User: A single cysteine sits among the helices that form this site on the Ben and cat operon transcriptional regulator from Blautia. What does an antibody Fv need to bind there?

The target, possibly one domain of the protein: MDLKQLQYFVACAQTGSFSDATKVLYSTQPSVSKVIKSLEDTLGMQLFERLPRGIRLTVQGQKVYHYACRITNEIDVLENMASRRLLTVKYKL

The starting Fv: VH: EVQLLESGGGLVQPGGSLRLSCAASGFTFSSYSMAWVRQAPGKGLEWVSRIITNYDVTHYADSVKGRFTISRDNSKNTLYLQMNSLRAEDTAVYYCAGQRASRFGFVYLNLHYGFEHWGQGTLVTVSS VL: DIQMTQSPSSLSASVGDRVTITCRASQSIIYFLAWYQQKPGKAPKLLIYKASTLHTGVPSRFSGSGSGTEFSLTISGLQPDDFATYYCQQFLGPPYTFGQGTKVEIK

This is the structural model for those sequences.
């Protein structure tokens, strides 16, 4: 499990579809789908279910999302503590 | 000083249209998710629509889907709400609100913060 | 849709009182909850975000607690400036619903 997988997961949950997540991630829908599938395989659980118009978190997905949001909060706290020069290298996270 | 200033409200007949504007200043508009929240006279707050940061990702309350369109112009620091097929139940004060993002690398997320910036509202009255 | 139910709908209290307002979500919203204060004729004002984090400039007599489905806003040592209507709002997912409001009145 890595930060890219978590970023993709959180973006999909926020937007409610893989297609809209591509806009946030500057990625493609096949790439988004592949990264999410890889995360699901790593965790041994299904995180999203398909709907007629997008995706929804499964019950297990909601549990993982809880921790993913805490990780996001800690990253945001670190960046808020950082000086402006650390903010200029934000893409290295 | 942060300011959000709504305009474009007024009296309109049922079935009519209005376009609301919200002029923003005092913060980096392009890094905020923006929303419309309405309040009918004597009633509580109702979330209407949100547009996520610089991304063309929008969400709507079911009561307005297909009739209202949220948009933004970051070059003008302005948020818009196009309201079509207006109904009596759309009568409310319409607030513009801003929500800052949490960062996760290059991804900006608006799930951790409330609306920290609010305008003073513009009244829309839908009546014959 | 996630329903947010506030309790009580209104309360009367005296200056100096400790008051607690509750907000219940119809499903878990983790900690994606904010509290707002609104005075008549004014825009809402953010008090608390992430269930328990005090927004900049908000007096320390305000505090938030809870997670999952049950949340509370507490005012310790009520002041004249605190007579207002209070709203909770969930931020887990759209529609980003508000509670119906709790009016705090002077006794």

Advisor: That cysteine, Cys69, lies under heavy-chain CDR-H3 and light-chain CDR-L1. H: and L: mark the antibody chains, each numbered sequentially, and unprefixed residues are the target's. Every structure and binding effect here is a judgement drawn from computer models, not a measurement.

User: What do H:Arg103Ile and H:His112Leu do to the starting design?

Advisor: The mutant is predicted to bind far more weakly. In CDR-H3, the H:Arg103 backbone hydrogen-bonds to Asp76, and H:His112 lies against Cys69, Thr72 and Asn73. With both made hydrophobic, no reliable pose emerges, so neither can be singled out.

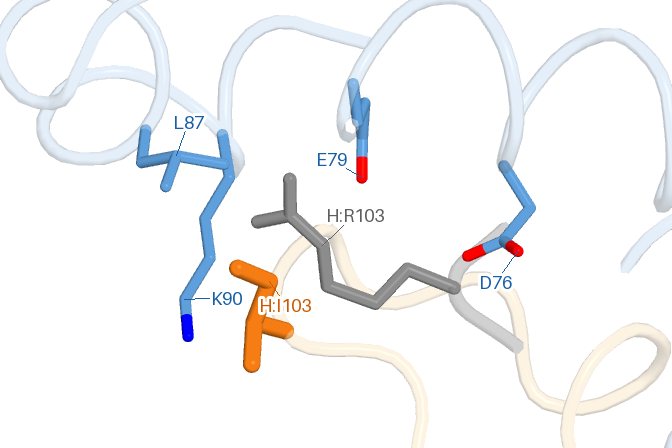
H:Arg103Ile overlaid on the earlier pose near Asp76 and Glu79, with the old side chain gray, the new orange and target residues blue. Only one of the repeated predictions is pictured each time, with dashes for its possible hydrogen bonds; some don't hold up in repeat predictions, and the text doesn't count them.

User: And H:Asn110Asp with L:Tyr31Asp?

Advisor: Computed binding goes up, making this the current lead. H:Asp110 keeps the backbone hydrogen bond to Gln14. In CDR-L1, tyrosine's contacts with Cys69 and Arg70 give way to a glancing one with His66, while H:Arg50 gains a hydrogen bond to the Gln14 backbone. Either replacement could be responsible.

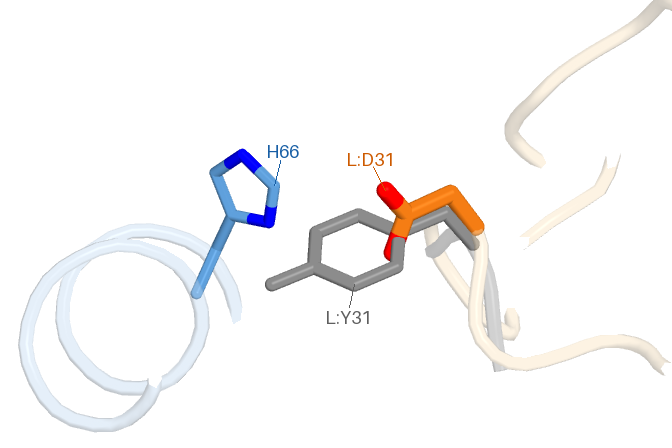
L:Tyr31Asp beside His66, with the old binder overlaid on the new pose.

User: What about H:Arg103Leu?

Advisor: It is predicted to bind worse than the current lead. There, arginine forms a salt bridge with Glu79 besides its backbone bond to Asp76, whereas leucine only grazes Ile75 and Glu79. This acidic patch probably prefers a positive charge.

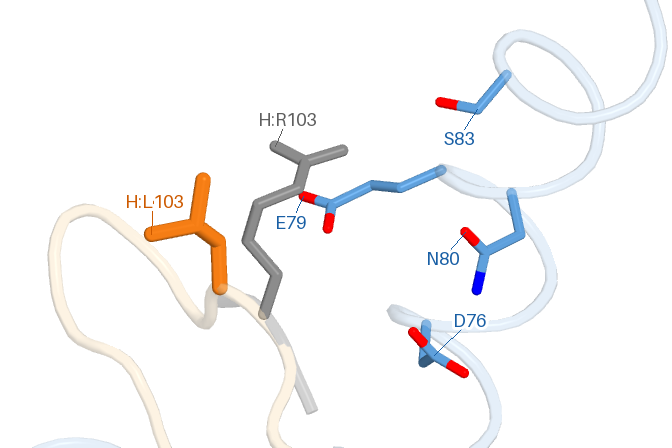
H:Arg103Leu near Asp76 and Glu79.

User: H:Arg50Gln together with H:Leu109Val?

Advisor: Computed binding drops steeply. In the current lead, H:Arg50 reaches from CDR-H2 to the Gln14 backbone and H:Leu109 covers Val10 and Ala11. The shorter side chains may fall short, but the mutant has no dependable pose to confirm that.

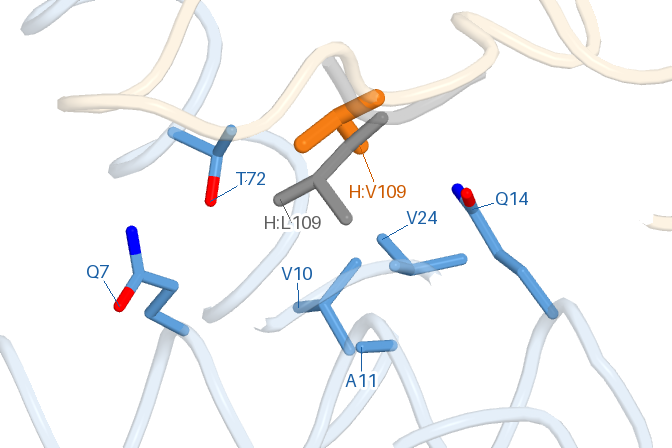
H:Leu109Val overlaid on the earlier pose near Val10 and Ala11.

User: How do H:His59Gly and L:Ser28Lys fare?

Advisor: The pair is predicted to bind much worse. H:His59 rests on Thr15 and hydrogen-bonds to its backbone, while L:Ser28 brushes Gln62. Neither new residue holds a contact, and a salt bridge gained between L:Asp31 and Arg70 does not compensate.

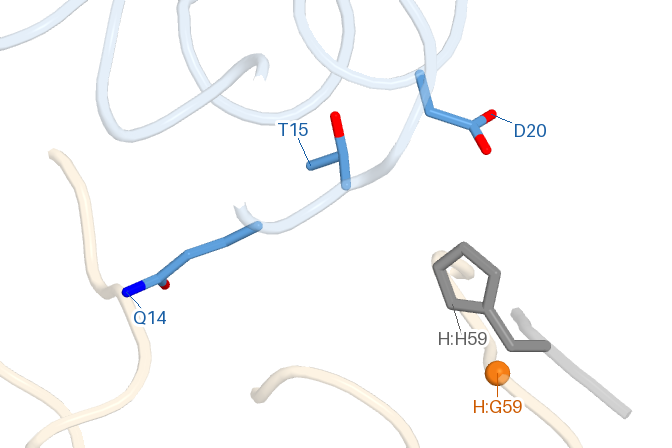
H:His59Gly near Gln14 and Thr15.

User: What about H:Phe104Lys with H:Leu111Ile?

Advisor: Predicted binding is far weaker. H:Phe104 nestles among Leu3, Gln7, Thr72 and Ile75, and H:Leu111 touches Asn73. Both positions lose their hold and the pose shifts. A charge plausibly suits that largely nonpolar pocket poorly, though the isoleucine may contribute.

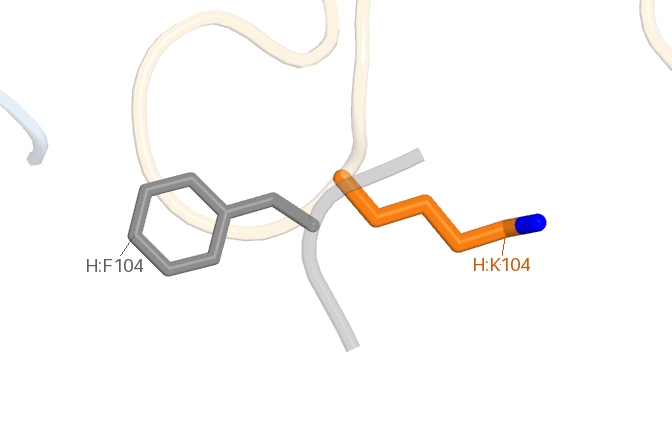
H:Phe104Lys, with the old binder overlaid on the new pose and no target residue close enough to draw.

User: H:Leu109Ser plus L:Tyr96Asn?

Advisor: Computed binding falls sharply. Serine leaves Val10 and Ala11 for Thr72, and CDR-H3 loses bonds to Glu79 and Gln14. Leucine's hydrophobic bulk may anchor the loop. Position L:96 has no stable target contact either way, so any effect there is probably indirect.

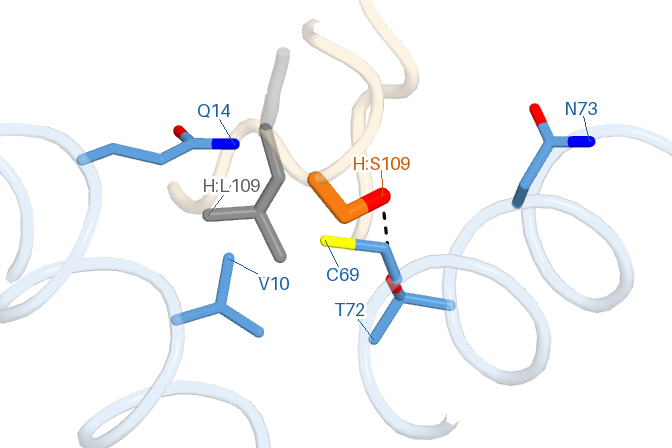
H:Leu109Ser near Val10 and Thr72, with the old binder overlaid on the new pose.

User: And H:Ile52Met alone?

Advisor: This mutant is predicted to bind more tightly and becomes the current lead. The CDR-H2 side chain trades a faint touch on Val24 for faint ones on Gln14 and Thr15, and L:Phe32 takes over from H:His112 against Cys69. These small shifts do not clearly explain the gain.

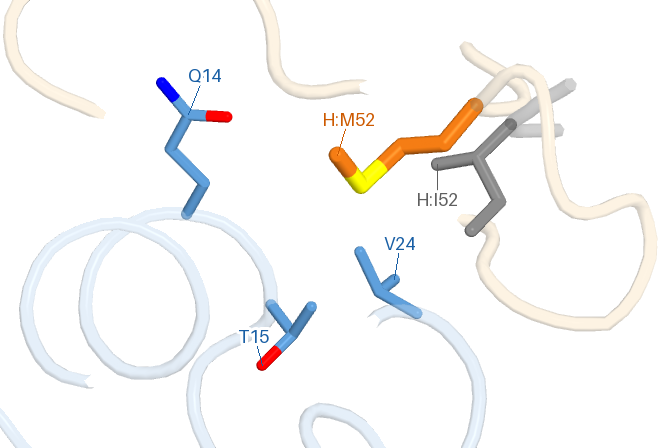
H:Ile52Met near Gln14, Thr15 and Val24.

User: What does L:Leu92Arg do?

Advisor: It is predicted to bind much more weakly. The CDR-L3 leucine lies against Gln62 and Tyr65, but arginine keeps only Gln62, and L:Phe32 loses His66. The tyrosine ring seems to favor a nonpolar neighbor.

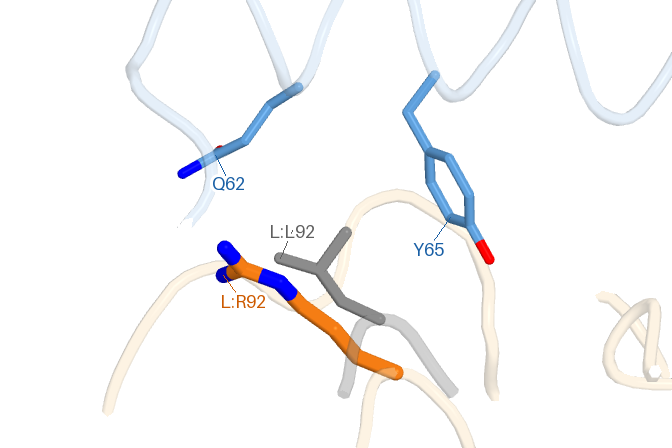
L:Leu92Arg beside Gln62 and Tyr65.

User: And H:Asp110Arg?

Advisor: Computed binding goes down a long way. The backbone bond to Gln14 disappears as arginine settles on Thr72, and H:Val107, H:Leu111 and H:His112 each lose a contact. A long, positive side chain apparently unsettles this stretch of loop.

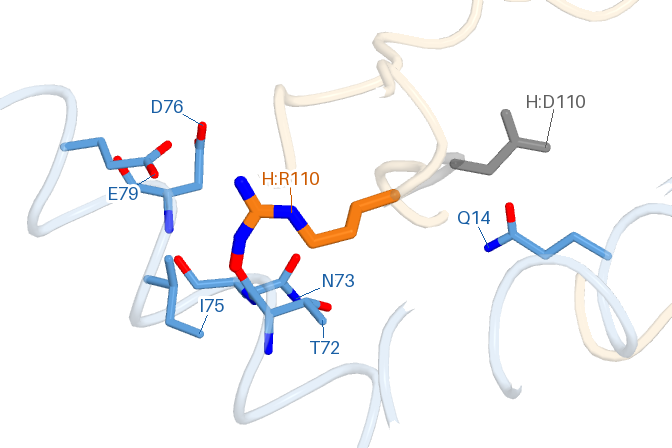
H:Asp110Arg with Gln14, Thr72 and Asn73.

User: How about H:Asn54Tyr with L:Asp31Leu?

Advisor: The mutant is predicted to bind worse. H:Asn54 hydrogen-bonds to the Lys23 backbone, and L:Asp31 to His66 in the current lead. Tyrosine rests on Val24 and Tyr26 instead, and leucine merely touches His66. Added packing seems not to repay the lost bonds.

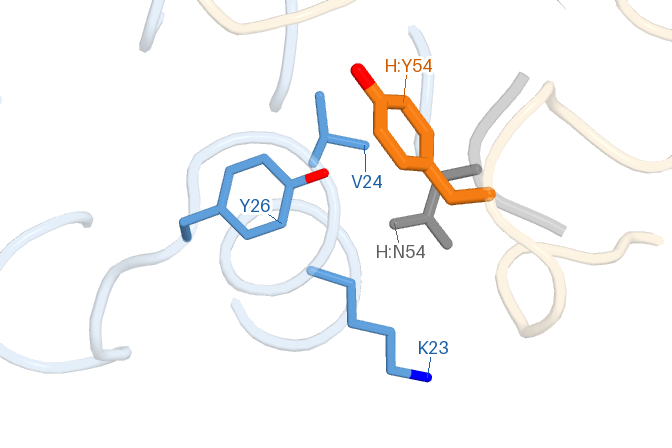
H:Asn54Tyr near Lys23, Val24 and Tyr26.

User: H:Gly105Leu with H:Leu111Ser?

Advisor: Together they are predicted to bind better, and both enter the current lead. Glycine offers only a backbone bond to Glu79. Leucine keeps it, adds another to Gln7 and packs against Leu3 and Gln7. At H:111, packing on Asn73 becomes a backbone hydrogen bond, while H:Phe104 now reaches Leu6. The loop appears better seated, though the credit cannot be divided.

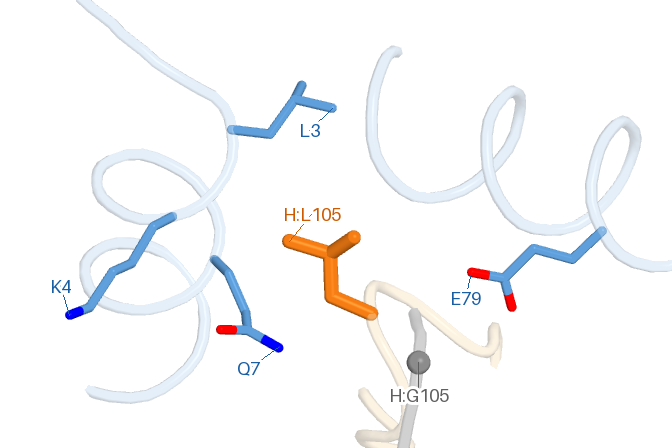
H:Gly105Leu near Leu3, Gln7 and Glu79.

User: What about H:Leu109Pro and H:Ser111Tyr?

Advisor: Computed binding is much lower. Both new residues lie against Gln14, giving up leucine's contacts with Val10, Ala11 and Thr72 and serine's bond to Asn73. Proline's rigidity or tyrosine's bulk could be distorting the loop.

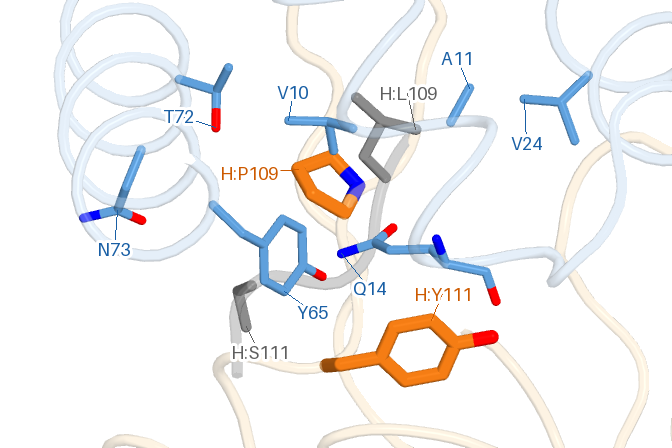
H:Leu109Pro and H:Ser111Tyr with Val10, Gln14 and Asn73.

User: H:Asp110Asn plus H:Tyr113Lys?

Advisor: This mutant is predicted to bind far worse. Asparagine preserves aspartate's contacts with Gln14, but lysine loses tyrosine's packing on Asn73, and H:Ser102 and H:Leu109 leave Thr72. That points toward the missing ring, without isolating it.

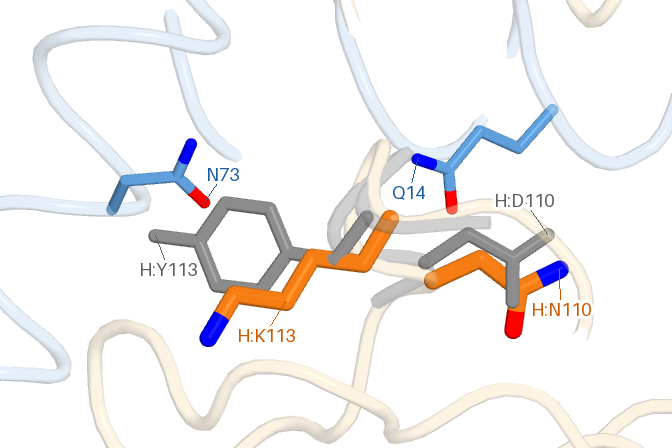
H:Asp110Asn and H:Tyr113Lys with Gln14 and Asn73.

User: And H:His59Thr?

Advisor: Predicted binding is essentially unchanged, and the current lead stays. Threonine loses histidine's contacts with Thr15, so these look dispensable. The earlier drop with glycine here may instead reflect backbone flexibility or the accompanying L:Ser28Lys.

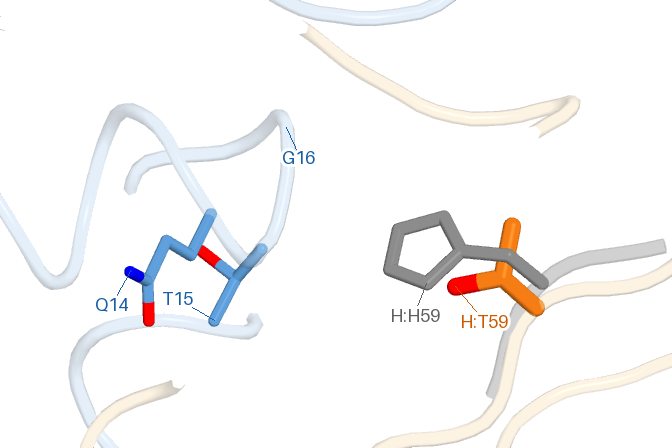
H:His59Thr near Gln14, Thr15 and Gly16.

User: Which design comes out best, and what does this target want?

Advisor: The best carries H:Ile52Met, H:Gly105Leu, H:Asn110Asp, H:Leu111Ser and L:Tyr31Asp, and is predicted to bind far more tightly than the start.

Its sequence: VH: EVQLLESGGGLVQPGGSLRLSCAASGFTFSSYSMAWVRQAPGKGLEWVSRIMTNYDVTHYADSVKGRFTISRDNSKNTLYLQMNSLRAEDTAVYYCAGQRASRFLFVYLDSHYGFEHWGQGTLVTVSS VL: DIQMTQSPSSLSASVGDRVTITCRASQSIIDFLAWYQQKPGKAPKLLIYKASTLHTGVPSRFSGSGSGTEFSLTISGLQPDDFATYYCQQFLGPPYTFGQGTKVEIK

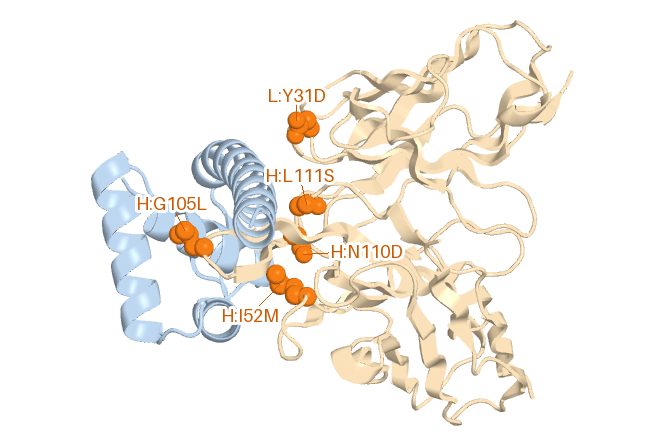
The final complex, target pale blue and binder pale orange, with side chains that differ from the start as orange spheres.

The predictions favor an interface carried by CDR-H3. Hydrophobic H:Phe104 and H:Leu105 cover the patch around Leu3 and Gln7, H:Leu109 covers Val10 and Ala11, and positive H:Arg103 pairs with Glu79. Short polar residues at H:110 and H:111 accompany backbone bonds to Gln14 and Asn73, with aromatic H:Tyr113 alongside.

Around that loop, they favor nonpolar L:Leu92 against Tyr65, methionine at H:52, and hydrogen bonding from H:Arg50, H:Asn54 and L:Asp31. The clearest things to avoid, each tested alone, are leucine at H:103 and arginine at H:110 or L:92. Paired replacements also caution against lysine at H:104 or H:113 and against shrinking H:109.